A binding site crowded with acidic side chains poses a chemical dilemma. Its carboxylates are costly to strip of water, yet the nonpolar surface between them is hard to reach without doing so. The target here, a DUF6415 family natural product biosynthesis protein from Streptomyces, presented such a surface, mostly on helices, to a 123-residue nanobody.

Target sequence: MRSVLERIKNWEPLDVEEVFDDLDTAIGDQTPPAAVTDTLVDRLRNHLKQLSDIAVADEQYPPTAEMLRLVVRGVPLREECVPADYQQAVGLARRLAFVTSYLVDELIEAHYIKEAE

Starting nanobody sequence: EVQLVESGGGLVQAGGSLRLSCAASGFTFSLVAMGWYRQAPGKQRVVVASISFRGVPIYSNSVKGRFTISRDNAKNTVYLQMNSLKPEDTAVYYCAKSKHLFASFDEEDYPYWGQGTQVTVSS

Modelled complex:
Amino acid sequence: MRSVLERIKNWEPLDVEEVFDDLDTAIGDQTPPAAVTDTLVDRLRNHLKQLSDIAVADEQYPPTAEMLRLVVRGVPLREECVPADYQQAVGLARRLAFVTSYLVDELIEAHYIKEAE
Amino acid sequence: EVQLVESGGGLVQAGGSLRLSCAASGFTFSLVAMGWYRQAPGKQRVVVASISFRGVPIYSNSVKGRFTISRDNAKNTVYLQMNSLKPEDTAVYYCAKSKHLFASFDEEDYPYWGQGTQVTVSS
Repeated sequence: MRSVLERIKNWEPLDVEEVFDDLDTAIGDQTPPAAVTDTLVDRLRNHLKQLSDIAVADEQYPPTAEMLRLVVRGVPLREECVPADYQQAVGLARRLAFVTSYLVDELIEAHYIKEAE
Repeated sequence: EVQLVESGGGLVQAGGSLRLSCAASGFTFSLVAMGWYRQAPGKQRVVVASISFRGVPIYSNSVKGRFTISRDNAKNTVYLQMNSLKPEDTAVYYCAKSKHLFASFDEEDYPYWGQGTQVTVSS
């Protein structure tokens, strides 16, 4: 099973640690600070897009049913405008982060994402 | 395959402390959340604490402030430090492996369990 990073051709390389850091910020122990919440939403949108593209990119290794459900569920979330209200923006960040984290879970199980060495 | 082996249980007086350990193997320990559950005699198994892949904990209200969950990824081990123990803490304590990166109280997220270790707190 090949590394997902080796299979991404013309896209910006996936930074798994950055994904993990942003997931922690959104759904970890504390709510994200107001100063970074809008940026966090944009970053999570990008992460979810990259991971979704990885999940469906290989014709030889089609996505599982669960991967597909998560990719489809992510489309409307990535299209939502960032609310002006802080609590609503935090809510969007958390919803993006949970879908992203579950997709990461599936990609780890399918061996697209591995422990850093 | 997936193996979870709890240790550290025993008999302790109320107000005392115990530290439980769970040695894990058969999966990439650093990429999953881990949890502790307990089951008192005649009751359903309930969550005690869970810890994310990055070490961020959550606690049930009954143990918050008294118990501390931690993990050591180099040793593939999760711990539960139990302080200020009460008779109502008496139970079999189970280590559990999540299917997710992040901690959760949802039992359905924990498909794999150890055999359990008995903790008995006398009054």

All structures and binding effects described here are computed predictions, not experimental findings. Residues are numbered sequentially along each chain, without an antibody numbering scheme. Each step applied one or more swaps to the working design, the best sequence found up to that point.

Step 1 made the swap D109E in the binder's CDR3, where the aspartate had no lasting contact with the target. Predicted binding got worse, and the variant could not be placed with confidence. The contacts did not explain why an extra methylene should matter.

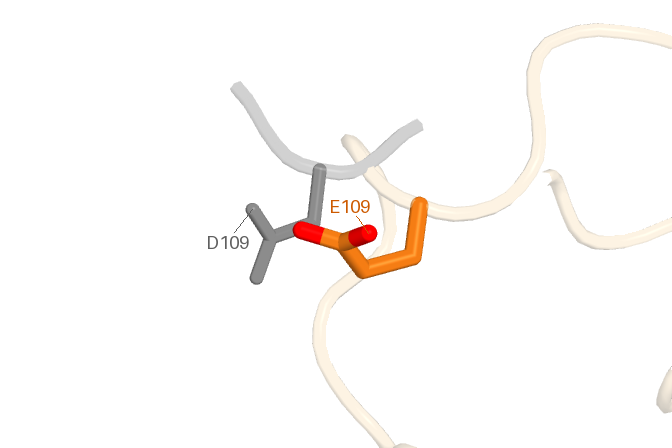
D109E, with the old side chain in gray and the new in orange; target residues, blue in close-ups, are too distant to appear here. Each close-up shows one of several predicted models, with close polar atoms joined by dashes; the description keeps to bonds found in a majority of the models.

Step 2 tested F102N in CDR3, where the phenylalanine lay against target L23, D24, I27 and S101. The swap presumably made the binder far inferior to the working design, and no reliable complex emerged. A small polar amide was probably a poor cover for the target's leucine and isoleucine.

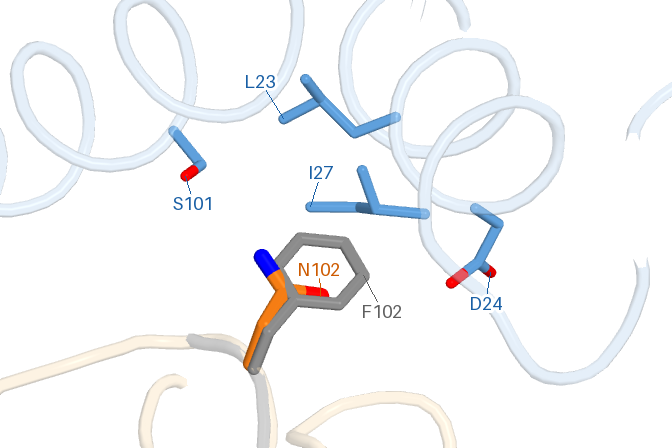
F102N laid onto the earlier pose, beside target L23, D24, I27 and S101.

Step 3, R54K, replaced a CDR2 arginine that formed salt bridges with target E17, D21 and D24 and leaned on F20. Introducing lysine sharply decreased predicted affinity and left the binding mode uncertain. Since the charge was conserved, the likely loss was the broad guanidinium group, which can engage several carboxylates at once.

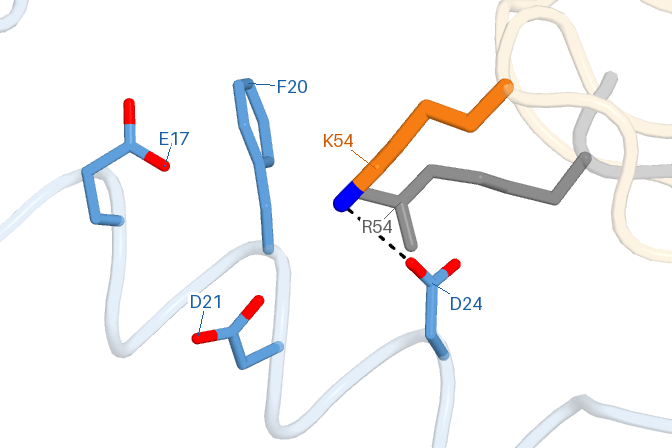
R54K among target E17, F20, D21 and D24.

Step 4, H100K, altered a CDR3 histidine that rested on target Y102 and hydrogen-bonded to target D105. With lysine in place, the binder was predicted to fall far short of the working design, with no dependable pose. A flexible amine may have been unable to replace a flat ring against the tyrosine.

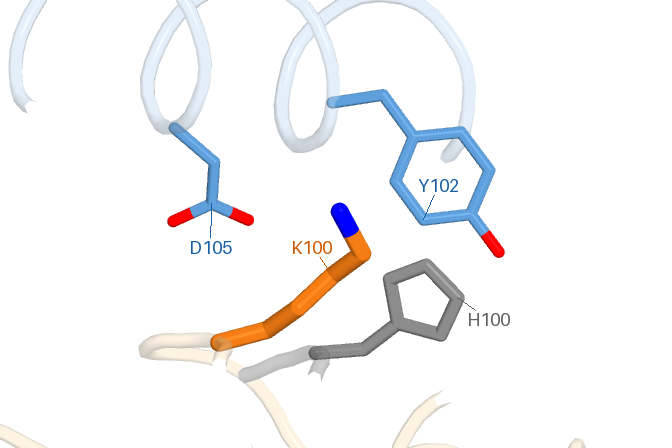
H100K beside target Y102 and D105.

Step 5 combined R54P+P57F in CDR2. Binder R54 bridged target E17, D21 and D24, whereas P57 had no regular partner. Modelled binding got much worse, and no clear arrangement was found. Losing the salt bridges could account for this, although the effects of the two swaps could not be separated.

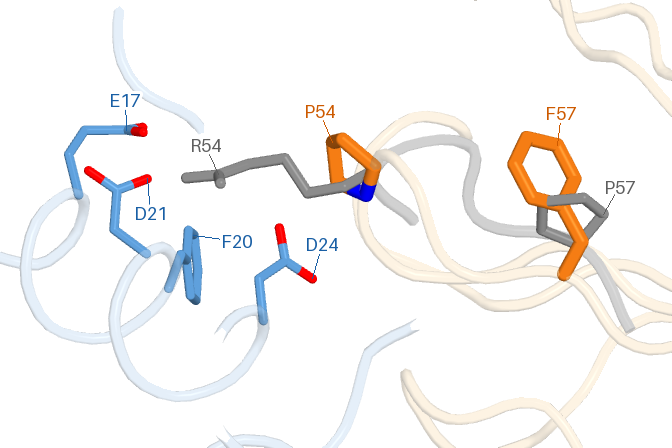
R54P+P57F laid onto the earlier pose, with target E17, F20, D21 and D24.

Step 6, F53W, enlarged a CDR2 ring that touched target F20. The variant was predicted to be far inferior to the working design, and its position on the target was unresolved. The indole may have been too bulky for the available space.

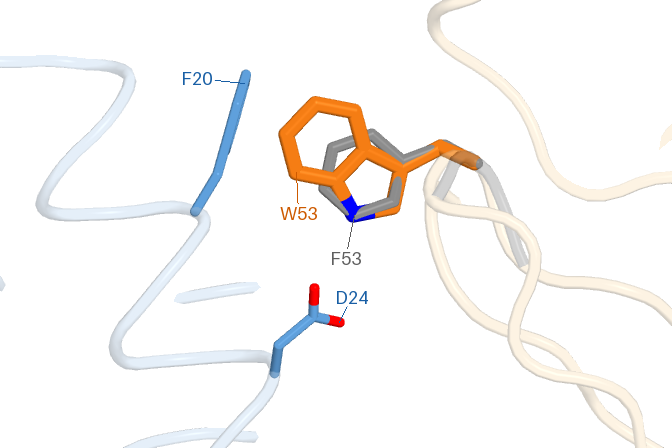
F53W laid onto the earlier pose, near target F20 and D24.

Step 7 paired K99N+L101F in CDR3. Binder K99 only grazed target D105, while L101 sat against target F20 and V104 and made a backbone hydrogen bond to D105. Introducing the pair greatly decreased computed affinity and yielded no trustworthy complex. Crowding by the ring or loss of a positive charge might have been responsible, but neither swap was tested alone.

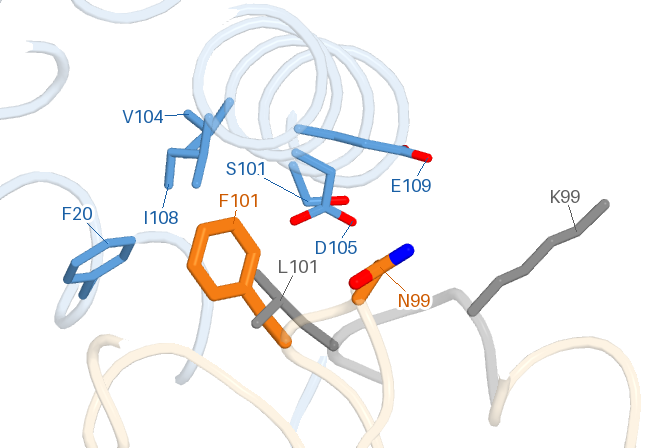
K99N+L101F with target F20, V104, D105 and nearby residues.

Step 8, L31Y, changed a CDR1 leucine that contacted target F20, I108 and E115. With tyrosine in place, the modelled binder appeared to roughly match the working design. The ring met the same partners, which suggested some tolerance for size here, and the leucine was retained.

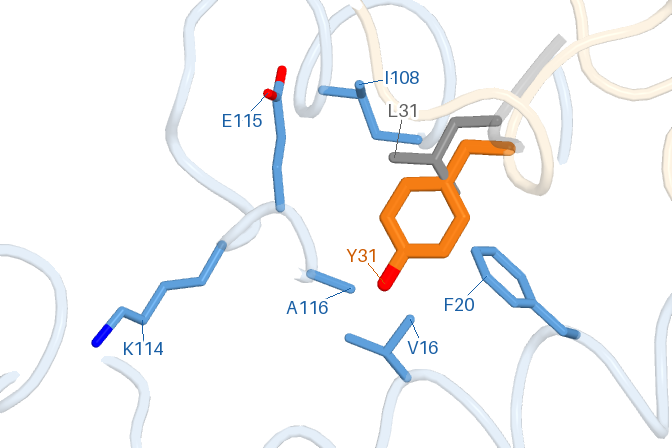
L31Y with target F20, I108, E115 and their neighbors.

Step 9, L101D, replaced the leucine lying against target F20 and V104. Predicted binding got much worse, with no convincing pose. Aspartate probably sacrificed nonpolar contact while bringing a negative charge close to target D105.

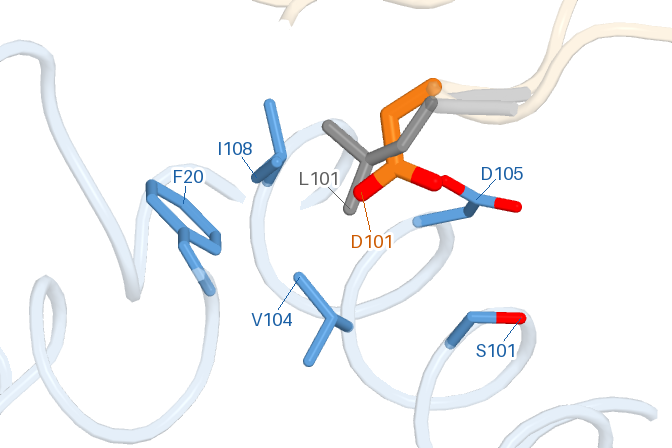
L101D laid onto the earlier pose, with target F20, S101, V104, D105 and I108.

Step 10, H100R, returned to the histidine beside target Y102 and D105. In predicted binding, the variant was superior to the working design, and the swap was carried forward. Arginine stayed against Y102 and formed a salt bridge with D105, although binder L31 lost touch with target E115. Given the result with lysine, the benefit seemed to require a flat hydrogen-bonding group as well as charge.

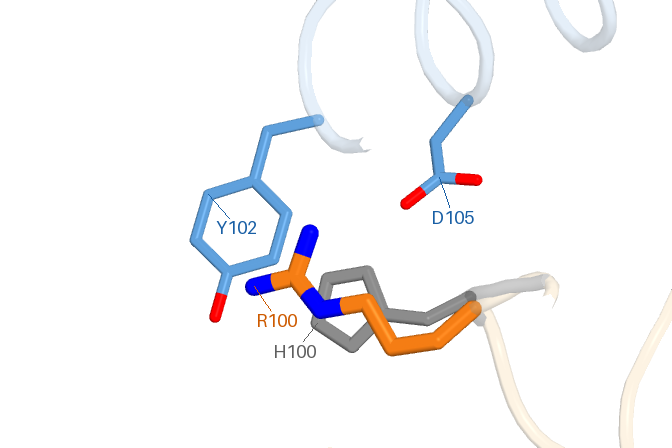
H100R beside target Y102 and D105.

Step 11, P57A, removed the CDR2 proline, which had no consistent target contact. Introducing alanine decreased predicted affinity, and the new residue merely brushed target D29. Proline may have helped indirectly by restraining the backbone.

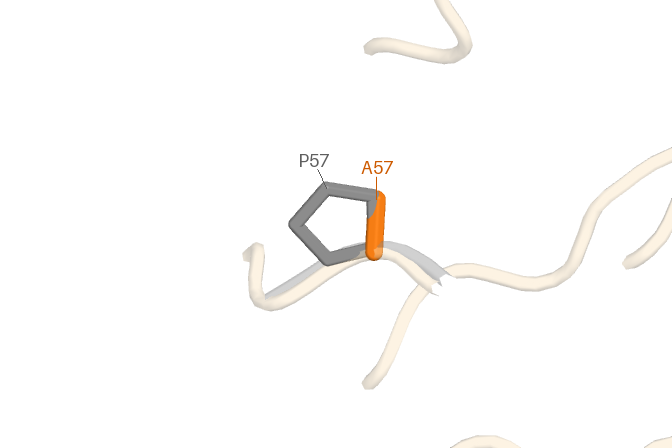
P57A, with the old binder laid onto the new pose and no target residue near enough to draw.

Step 12, V56R, changed a CDR2 valine that rested on target D29. With arginine in place, the binder was predicted to outbind the working design, so V56R joined H100R. The longer side chain lay against target G28 and formed a salt bridge with D24, while binder L101 gained contact with target I108. Pairing a positive charge with this acidic stretch was the likely advantage.

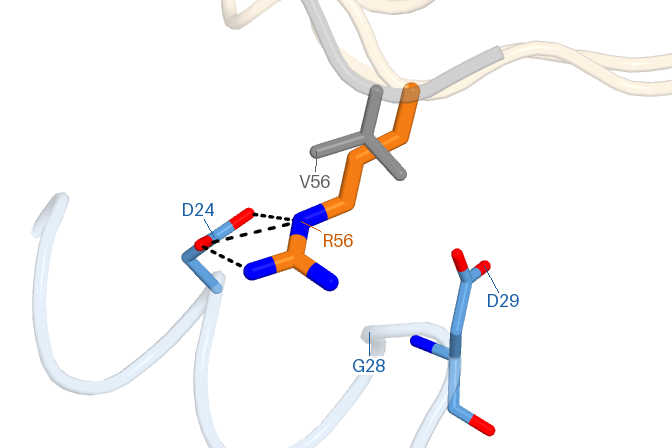
V56R with target D24, G28 and D29.

Step 13, L101R, replaced the leucine that now touched target F20, V104 and I108. Computed binding got worse, and the swap was set aside. Arginine kept the backbone hydrogen bond to target D105 and formed salt bridges with target D105, E109 and E115, but the binder shifted. Binder R54 picked up a salt bridge to target D24, I58 met target G28, and the Y59 backbone bonded to target D29. Meanwhile, binder L31 left target F20 and I108, and R56 left G28. The new polar contacts apparently did not repay the lost nonpolar packing.

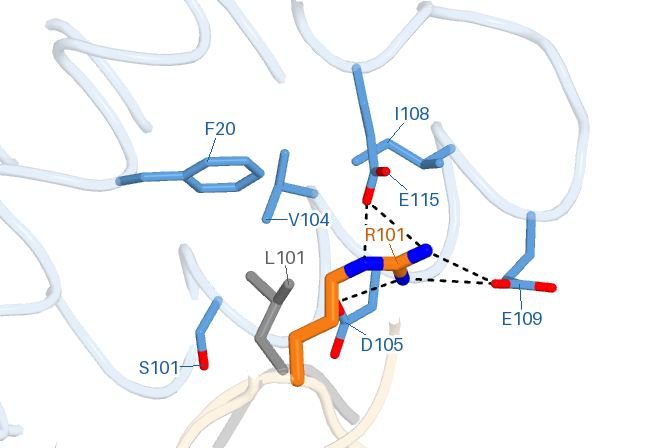
L101R amid target residues including F20, V104, D105, E109 and E115.

Step 14 combined R54S+R100Y, replacing arginines that bridged to target E17 and D21 and to target D105, respectively. The pair presumably made the binder far inferior to the working design, and no secure placement was obtained. Removing positive charge from both loops was a plausible cause, though neither swap could be singled out.

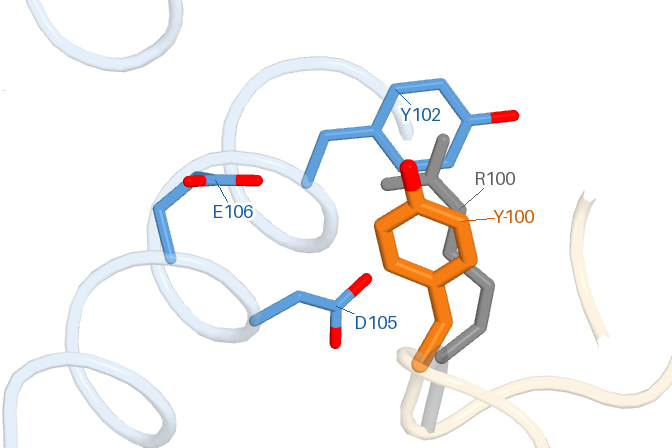
R100Y laid onto the earlier pose, with target Y102, D105 and E106.

Step 15 combined S52N+L101R. Binder S52, in CDR2, had no stable target contact, and L101 still lay against target F20, V104 and I108. Introducing the pair increased predicted affinity, and both swaps were kept. N52 hydrogen-bonded to target D24, while R101 retained the backbone bond to target D105, bridged to D105 and E115, and lay along I108. The binder again shifted, giving up the same L31 and R56 contacts as in step 13. Binder R54 gained bonds to target D24 and the F20 backbone, and I58 met target G28. Because L101R alone had been unfavorable in the same design, S52N made the difference, perhaps by anchoring the shifted pose. Whether it would have helped on its own was not tested.

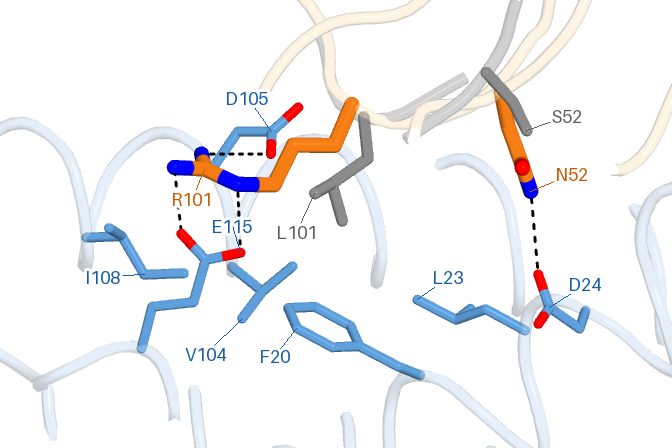
S52N+L101R with target residues including F20, D24, D105, I108 and E115.

Step 16 tried F102N in this new setting, where the ring covered target F20, L23, D24, I27 and S101. With asparagine in place, the binder was expected to underperform the working design by a wide margin, and its pose was indeterminate. The added polar contacts seemingly could not substitute for this hydrophobic anchor.

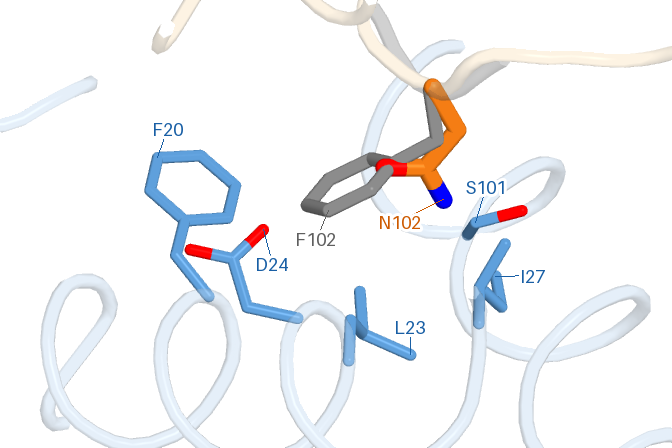
F102N laid onto the earlier pose, with target F20, L23, D24, I27 and S101.

Step 17, R100L, replaced an arginine that lay on target Y102 and by now formed its salt bridge with target E106. Predicted binding got much worse, and no well-defined complex remained. Leucine offered neither a flat face nor hydrogen-bond donors, both of which this position appeared to need.

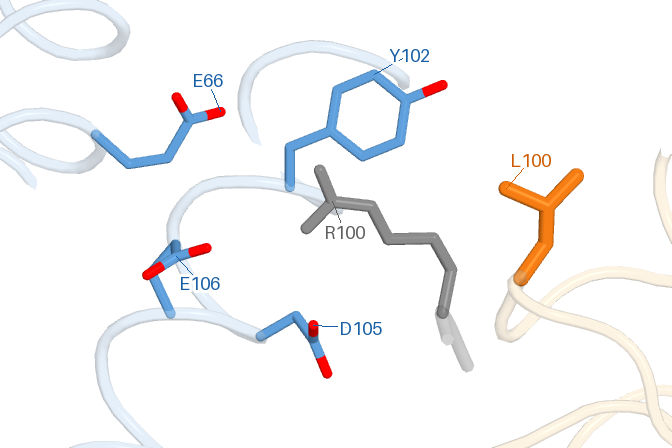
R100L with target E66, Y102, D105 and E106.

Step 18, D109S, shortened a binder aspartate that had come to touch target Y102 and hydrogen-bond to it. In modelled binding, the variant was inferior to the working design. Serine scarcely reached the tyrosine and was probably too short to preserve the bond.

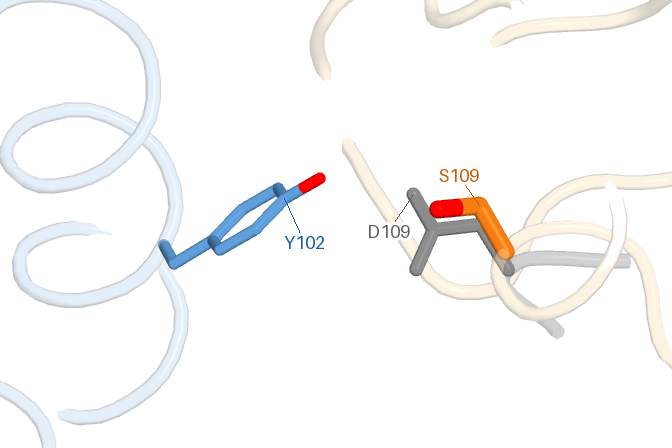
D109S beside target Y102.

Step 19, P57Y, replaced the proline that now skimmed target G28 and D29. Introducing tyrosine decreased predicted affinity. It settled against D29 and formed a hydrogen bond between their backbones, and binder K64 also reached D29, but R54 lost its bond to the target F20 backbone. As with alanine, losing proline's rigidity may have cost more than the new contacts supplied.

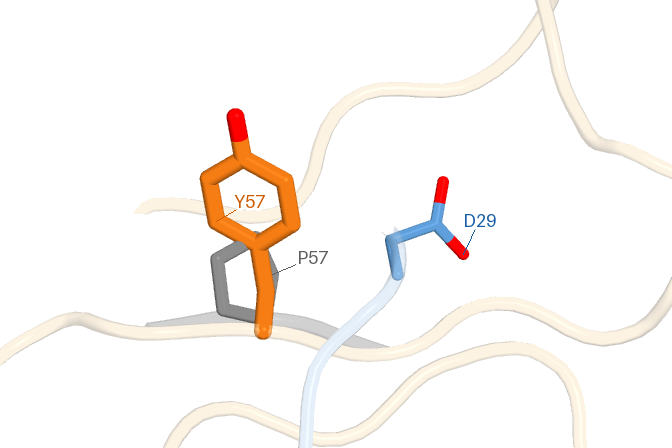
P57Y beside target D29.

The best design overall was that of step 15, which carried S52N+V56R+H100R+L101R. It was predicted to bind far better than the starting nanobody, through a confidently modelled interface.

Final sequence: EVQLVESGGGLVQAGGSLRLSCAASGFTFSLVAMGWYRQAPGKQRVVVASINFRGRPIYSNSVKGRFTISRDNAKNTVYLQMNSLKPEDTAVYYCAKSKRRFASFDEEDYPYWGQGTQVTVSS

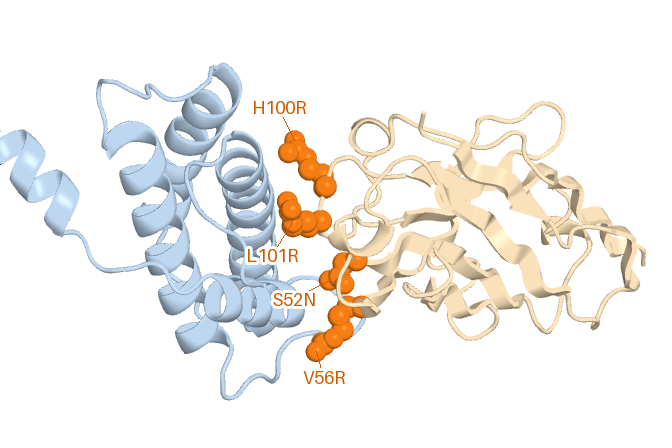
The final complex, with the target in pale blue, the binder in pale orange and the side chains that differ from the start as orange spheres.

Against this target, the predictions favored a hydrophobic center surrounded by arginines. Binder F102 covered the patch formed by target F20, L23 and I27, with F53 also resting on F20. In CDR2, arginine at 54 engaged target E17, D21 and D24, supported at D24 by arginine at 56 and asparagine at 52. In CDR3, arginine at 100 suited target Y102 and its acidic neighbors, while arginine at 101 reached target D105 and E115 but was favored over leucine only alongside N52. Binder P57 and D109 were best left alone, whereas position 31 accepted either leucine or tyrosine.

The predictions disfavored lysine at binder positions 54 and 100, leucine at 100, an acid at 101, a small polar residue at 102 and a larger ring at 53. Positive charge alone was therefore insufficient on this acidic surface. It appeared to help when the side chain also had the shape to lie against the target and the phenylalanines stayed in place.